# Minibinder edits against a molybdopterin synthase sulfur carrier subunit

How does a small helical protein grip a surface that is partly oily and partly bare backbone? This site on the molybdopterin synthase sulfur carrier subunit from a Thermoproteota archaeon combines aromatic and aliphatic side chains with glycine-rich loops and scattered charges. A binder must cover the nonpolar groups while satisfying any polar ones it buries. Every structure and outcome here is computed, and none rests on a binding measurement.

Target sequence: MPLVKVKLYMSFREIAGSEEISLYLPDGATVADMLEEISKELPELGRRIEKEDYILMKGGRWPKPHEKLSEGDEFALFPPVGGGSPEVL

Starting binder, 91 residues: SRRAEIRESRRRLRAFLAANRRSPEFRRRAQAFIDENIDAIADLMDERALHGLPGFRDVARPGGDDADQERKMRLFLALLERGAAELERLL

Folding the sequences together gives this model.
């Protein structure tokens, strides 16, 4: 059962009452399964996830939902902010 | 002070962006920068400062090929740097 950590930022810290959460997931579990488990543990955050109202990163990349989890994986999860057309910098 | 910490974090991010704007290994270097400067990045993650900036929803989309991953990383760091200016104003 891989142990993964999800670091939380901005208002997601207040929703969780913590700066991070740790999850044990079955062997072969995916990023999508991790997000589903978070949704079960924290329903308010789950509603944001269902609406795709979040950003999930693993290091310097945006993981695919079917990507499998490994022991010691660390993710960052935070709300998307802003809207409208992006300005390229 | 809190403002001084934000200024230093922004300075590091701005210097990184200037040095690596055209790098063919931008994403790899950006990952190393984030890993080495995680506290500075966390300092800049302020919802009020970032709320009005266009483009963060484009960063939100999961997955993507190598080009999309690089584009999202460039946009993410650029938005954090832009938001840092607003965060300094709010403090």
């Amino acid at each position: 059962m891989p142990l993964v950590k999800v670091k939380l930022y901005m208002s997601f810290r207040e929703i969780a009452g913590s700066e991070e959460i740790s999850l044990y997931l079955p062997d072969g579990a995916t990023v999508a399964d991790m997000l589903e488990e978070i949704s079960k543990e924290l329903p308010e955050l789950g509603r944001r996830i269902e609406k795709e109202d979040y950003i999930l990163m693993k290091g310097g990349r945006w993981p695919k939902p079917h990507e499998k989890l490994s022991e010691g994986d660390e993710f960052a999860l935070f709300p998307p902010v802003g809207g409208g057309s992006p300005e390229v910098l | 002070s809190r403002r001084a910490e934000i200024r230093e974090s922004r300075r590091r991010l701005r210097a990184f962006l200037a040095a690596n704007r055209r790098s063919p290994e931008f994403r790899r270097r950006a990952q190393a920068f984030i890993d080495e400067n995680i506290d500075a990045i966390a300092d800049l993650m302020d919802e009020r400062a970032l709320h009005g900036l266009p483009g963060f929803r484009d960063v939100a989309r999961p997955g993507g090929d190598d080009a999309d991953q690089e584009r999202k990383m460039r946009l993410f760091l650029a938005l954090l740097e832009r938001g840092a200016a607003e965060l300094e104003r709010l403090l």

Each step edits the incumbent, the best design up to that point, and is compared with it. Edited residues always belong to the binder.

Step 1. Q31, in helix 2, rests against target G59 and G60. Would Q31A leave the binder holding the target any differently from the incumbent?

Prediction: no, essentially no differently. Alanine only grazes the two glycines, which suggests that the glutamine contact contributes little in this pose. The starting design remains the incumbent.

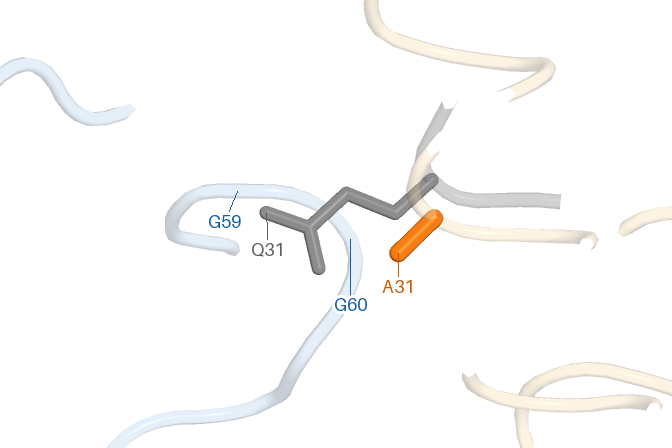
Q31A beside target G59 and G60, with the old side chain gray, the new one orange and target residues blue, as in all the close-ups. Here and below, any dashes link polar atoms that lie close in one sampled model; some don't hold up in repeat predictions, and the text doesn't count them.

Step 2. A60, in helix 3, touches target I55. If we introduce A60Q, should we expect the binder to improve?

Prediction: yes, improvement is expected. Q60 keeps target I55, reaches P80 and hydrogen-bonds to the V81 backbone, while its own backbone bonds to target W62. The pose shifts: binder I34 gains target M57 and G60, and binder E47 leaves target M10 and S11. Glutamine probably suits this spot because its stem covers nonpolar surface while its amide pairs with exposed backbone. A60Q is carried forward.

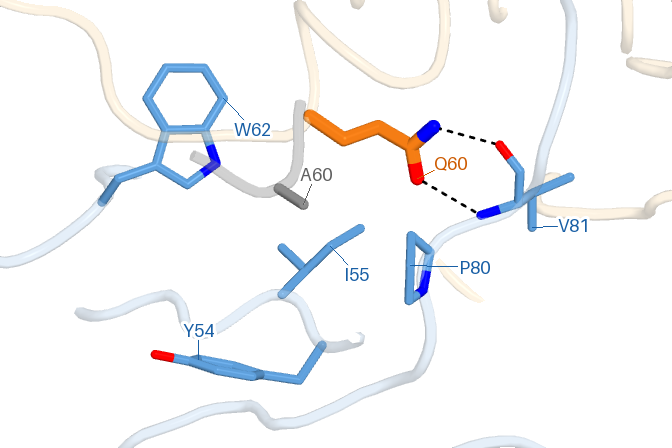
A60Q among target Y54, I55, W62, P80 and V81.

Step 3. D46, in the loop after helix 2, brushes target V81, and V59, in helix 3, brushes target W62. What is the effect of D46Q + V59I on binding?

Prediction: unfavourable, as binding suffers. Q46 meets target M10, while I59 still only skims W62. Binder E47 loses target V81 and its hydrogen bond to the G82 backbone, and binder R57 loses its salt bridge to target D53. A disturbed loop may be responsible, but the edits cannot be separated. Neither is kept.

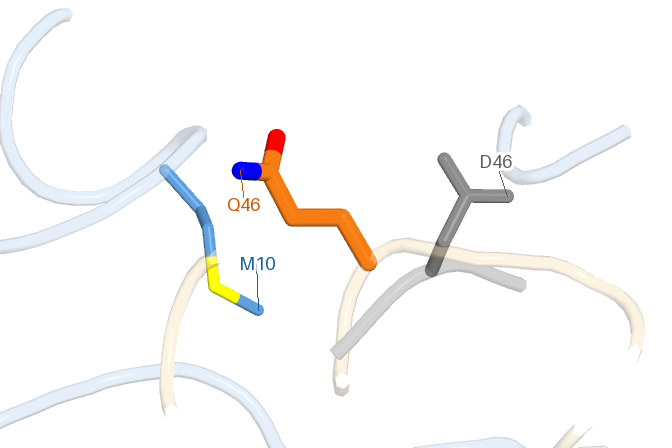
D46Q with target M10.

Step 4. Loop residue D46 lies at the edge of target V81, and Q60 engages target I55, W62, P80 and V81. Would D46R + Q60A change how strongly the binder holds?

Prediction: yes, it holds far more weakly. No reliable placement on the target emerges. Undoing step 2 plausibly contributes, though the arginine may share the blame. The incumbent stands.

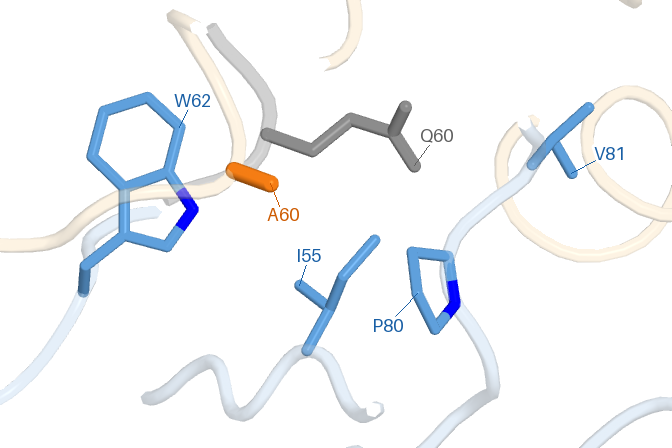
Q60A, with the variant laid onto the earlier pose, near target I55, W62, P80 and V81.

Step 5. I38, in helix 2, sits against target A76 on a strand. Should we expect I38L to improve the binder?

Prediction: no, expect a steep decline. Leucine makes only glancing contact with target Y9 and A76. The two side chains are isomers, but isoleucine branches closer to the backbone, so shape probably matters here beyond hydrophobicity. I38 stays.

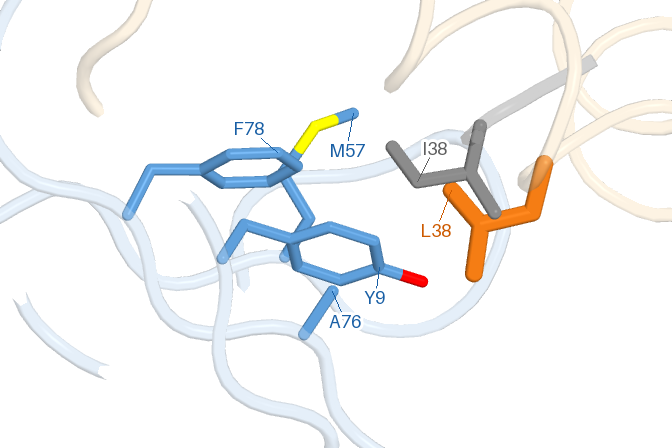
I38L facing target Y9, M57, A76 and F78.

Step 6. I34, in helix 2, covers target M57 and G60, while loop residue E47 touches target V81 and hydrogen-bonds to the G82 backbone. How would you characterise the effect of I34L + E47M?

Prediction: strongly unfavourable. The complex has no dependable arrangement, so new contacts cannot be read. Methionine lacks glutamate's hydrogen-bonding oxygens, and leucine reshapes a nonpolar contact. Either could be costly, and both are dropped.

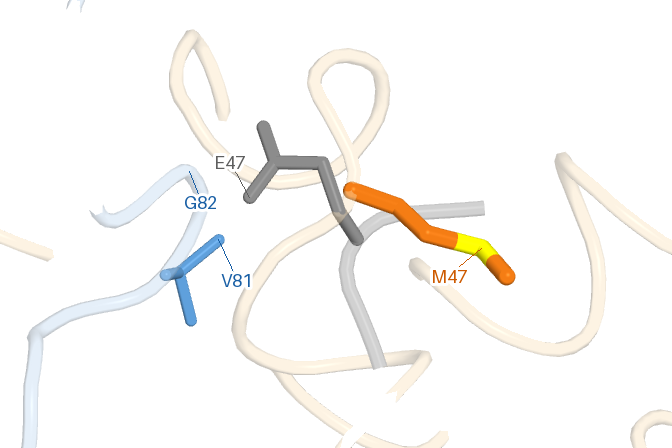
E47M near target V81 and G82.

Step 7. R27, in helix 2, has no lasting contact with the target. Would R27S make the binder hold any differently?

Prediction: yes, more strongly. Serine also stays clear of the target. Elsewhere, binder R57 gains target G84 and binder M73 loses target R61. These small changes do not explain the gain, which may be indirect. R27S joins the incumbent.

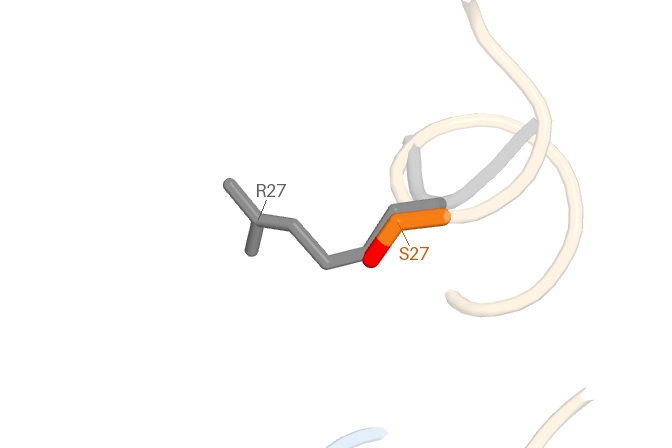
R27S, with no target residue close enough to draw.

Step 8. K72, in helix 4, lies against target W62. If we introduce K72R, should we expect improvement?

Prediction: no, expect a decline. Arginine still touches the tryptophan, but the nearby bonding changes: binder G63 and Q69 gain hydrogen bonds to target W62, and binder Q60 loses its own. The salt bridge from binder R57 to target D53 also goes. The broader guanidinium group may unsettle its neighbours despite preserving the charge. K72 stays.

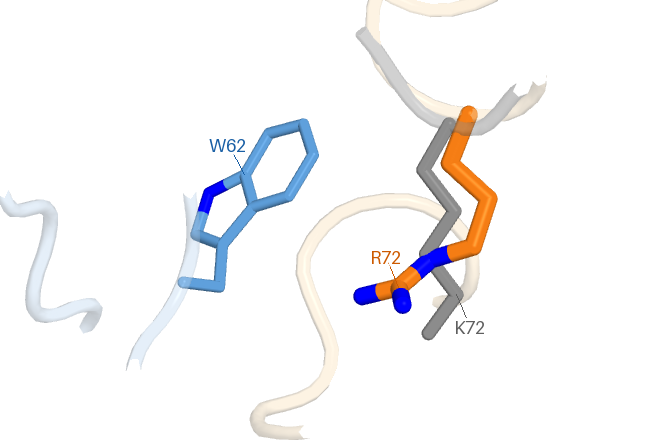
K72R beside target W62, with the old binder laid onto the new pose.

Step 9. I38 now contacts target A76 and F78, and R61, in the loop after helix 3, hydrogen-bonds to the backbone of target E52. What does I38V + R61K do to binding?

Prediction: the effect is unfavourable. Valine touches target Y9 in place of the strand residues, and lysine loses the hydrogen bond, scarcely reaching E52. Both side chains are shorter, and either loss could explain the result. The pair is discarded.

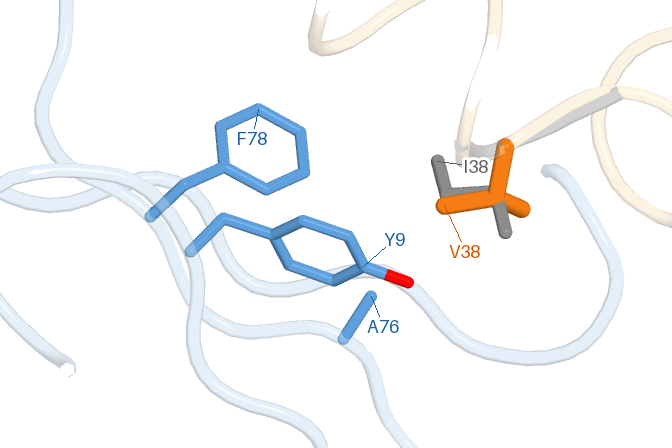
I38V with target Y9, A76 and F78.

Step 10. In the incumbent, which now carries S27, I38 rests on target A76 and F78. Would I38L alter binding in this setting?

Prediction: yes, binding is weaker. Leucine contacts target Y9 and A76 but not F78. The penalty is milder than in step 5, yet it again suggests that isoleucine's shape fits better. The incumbent is unchanged.

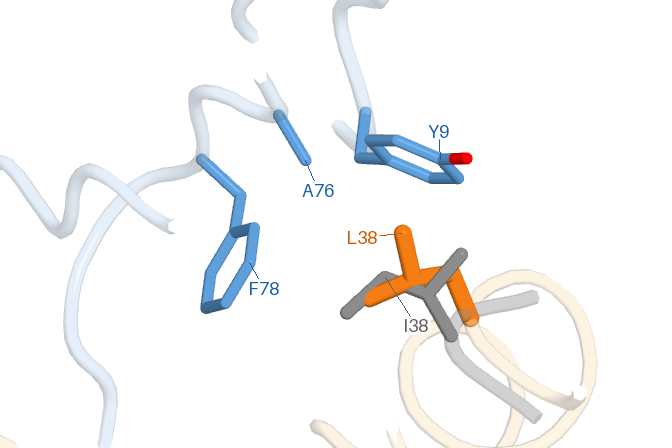
I38L against target Y9, A76 and F78.

Step 11. L90, near the end of helix 4, makes no consistent target contact. Should we expect L90R to help?

Prediction: no, expect a decline. Arginine does not engage the target either, and binder R57 gains a hydrogen bond to the target G82 backbone. The contacts do not account for the loss, although leucine might support the binder's own fold. L90 stays.

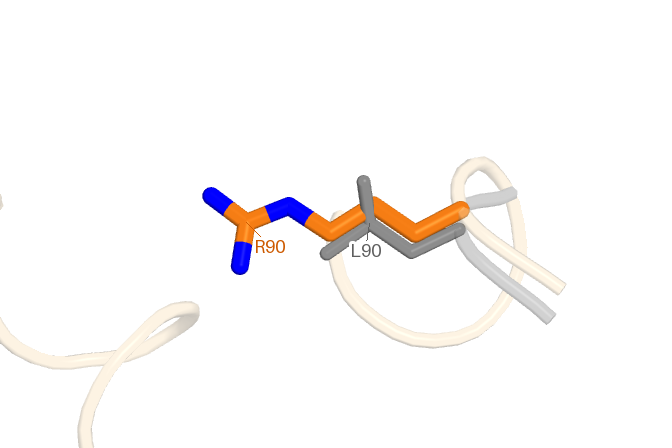
L90R, with no target residue within drawing range.

Step 12. Loop residue D46 makes only slight contact with target V81. What is the effect of D46R alone?

Prediction: unfavourable, as binding suffers. Arginine reaches target M10, but binder M45 loses that residue, and binder E47 loses target V81 and its bond to G82. Step 3 shows the same losses at E47, so the short aspartate may keep this loop in position. The edit is dropped.

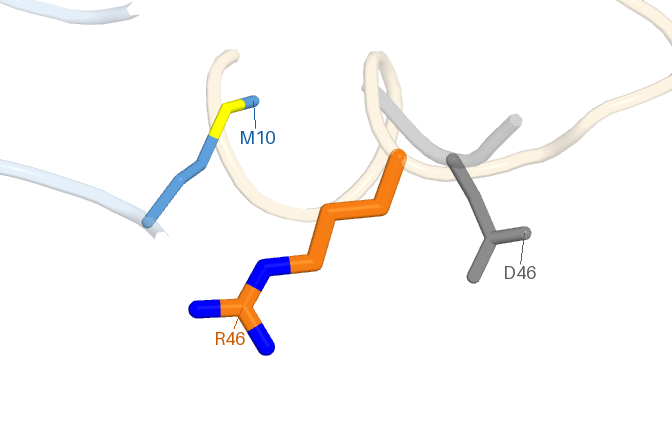
D46R with target M10.

Step 13. H51, in the same loop, skims target G82 and G83. Would H51Q leave the binder holding any differently?

Prediction: no, essentially no differently. Glutamine skims the same glycines, suggesting that either polar side chain serves at this fringe. The incumbent keeps H51.

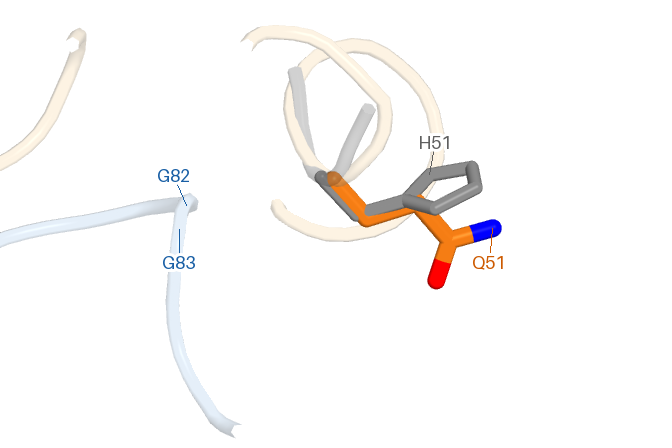
H51Q near target G82 and G83.

Step 14. I38 contacts target A76 and F78, and P62, in the loop after helix 3, rests on target W62. If we introduce I38S + P62F, should the binder improve?

Prediction: no, expect a decline. Serine has no stable target contact, while phenylalanine reaches target L35, K64 and P65. The pose shifts, and binder Q31, I34 and D35 lose contacts along target G59 to R61. The new aromatic contacts apparently cannot offset these losses, though neither edit is isolated. Both are dropped.

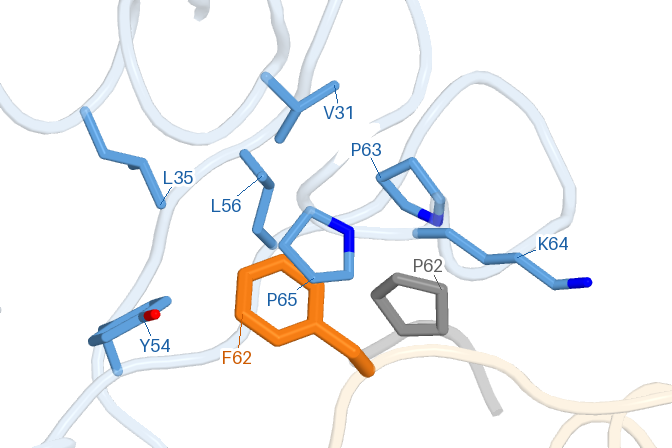
P62F among target V31, L35, Y54, L56, P63, K64 and P65, with the old binder laid onto the new pose.

Step 15. I38 lies on target A76 and F78, while E47 touches target V81 and bonds to the G82 backbone. How would you characterise I38Y + E47S?

Prediction: strongly unfavourable. The binder finds no convincing position on the target. Tyrosine may be too bulky for the strand surface, serine too short to reach G82, or both. The incumbent stands.

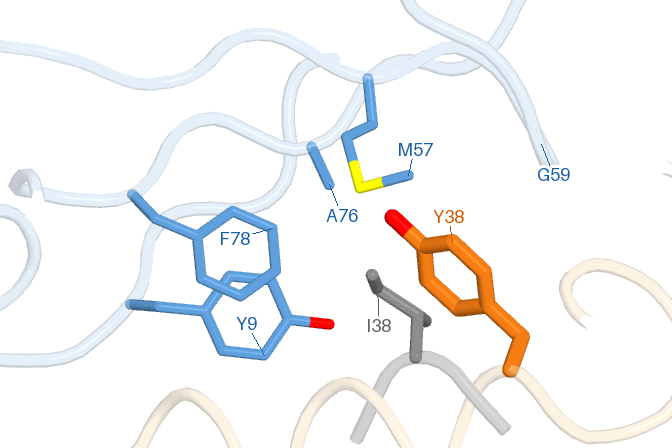
I38Y near target Y9, M57, G59, A76 and F78.

Step 16. D39, in helix 2, forms a salt bridge with target K7 and a hydrogen bond with Y9. R57, in helix 3, forms a salt bridge with target D53 and touches P80 and G84. Would D39E + R57E change the strength of binding?

Prediction: yes, binding is stronger. E39 lies against target Y9, and E57 only brushes V81 and G82. Binder R61 gains target P80, while binder I38 loses target F78. Both salt bridges disappear, so they seem dispensable. Better packing on Y9 or P80 may help, but the contacts give no clear explanation and neither edit can claim the credit. Both are carried forward.

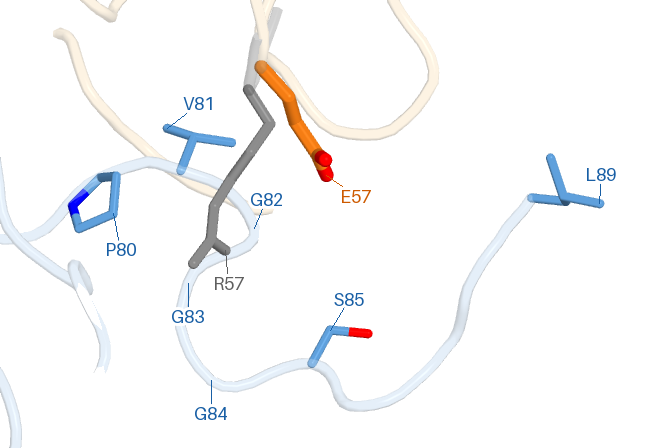
R57E beside target P80, V81, G82, G83, G84, S85 and L89.

Step 17. In this incumbent, loop residue D46 still just grazes target V81. Should we expect D46R to bring an improvement here?

Prediction: no, expect a large decline. Arginine contacts target M10 and V88, and the pose shifts. Binder E47 loses its bond to target G82, binder L50 trades target V81 for V88, and binder I38 trades target A76 for F78. Once more, a longer side chain at 46 appears to pull the loop out of place. D46 stays.

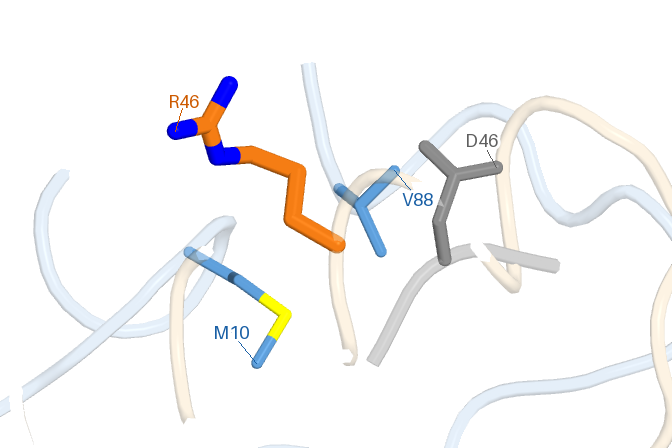
D46R with target M10 and V88.

Step 18. Loop residue E47 hydrogen-bonds to the target G82 backbone, and E57, in helix 3, lightly touches target V81 and G82. What is the effect of E47V + E57K?

Prediction: strongly unfavourable. Valine makes no lasting contact, and lysine only grazes target D53 and P80. As the pose shifts, binder L50, R61 and K72 lose target V81, P80 and W62, respectively. Losing the glutamate's hydrogen bond is a plausible cause, but the charge reversal at 57 may also matter. Neither edit is kept.

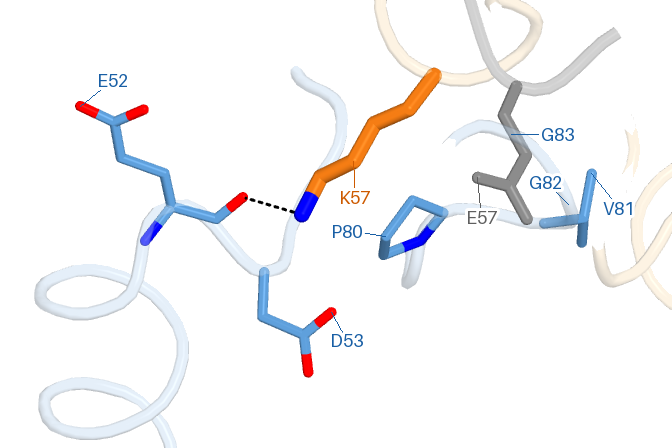
E57K near target E52, D53, P80, V81, G82 and G83.

The best design overall comes from step 16 and carries R27S + D39E + R57E + A60Q. It is predicted to bind far better than the start, and its interface is modelled with confidence.

Final binder: SRRAEIRESRRRLRAFLAANRRSPEFSRRAQAFIDENIEAIADLMDERALHGLPGFEDVQRPGGDDADQERKMRLFLALLERGAAELERLL

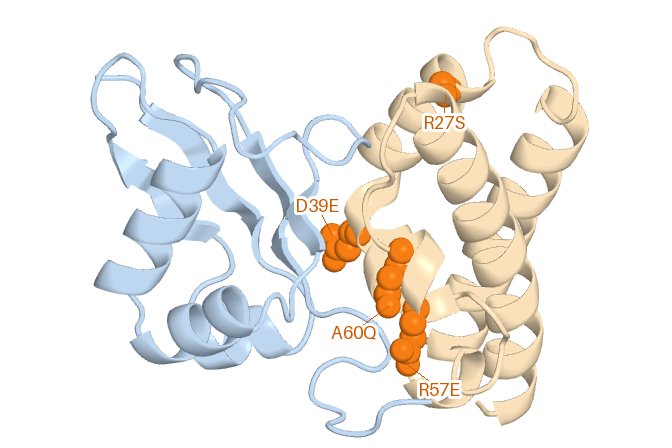
The whole final complex, with the target pale blue, the binder pale orange and side chains that differ from the start as orange spheres.

What does this target want from a binder? The predictions favour closely fitted nonpolar contacts flanked by hydrogen bonds to target backbone. On helix 2, they favour isoleucine at 38, against target Y9 and A76, with I34 over target M57 and G60. Binder M45 covers target M10, F78 and V81, and binder L50 and F56 also meet V81, although no step tests these positions. Binder P62, Q69 and K72 surround target W62, where lysine is preferred to arginine.

For backbone bonding, the clearest preference is glutamine at 60, which reaches target V81 while covering I55 and P80. Binder E47 and R61 bond to target G82 and E52, and both seem worth keeping, though each is changed only alongside another edit. Serine at 27 and the glutamate pair at 39 and 57 are favoured for less evident reasons, while 31 and 51 tolerate the substitutions tried.

The predictions argue against reshaping I38, lengthening D46, removing the carboxylate of E47 or placing arginine at 90. They also caution against judging an edit by chemical similarity, or by the mere gain of a contact or retention of a salt bridge.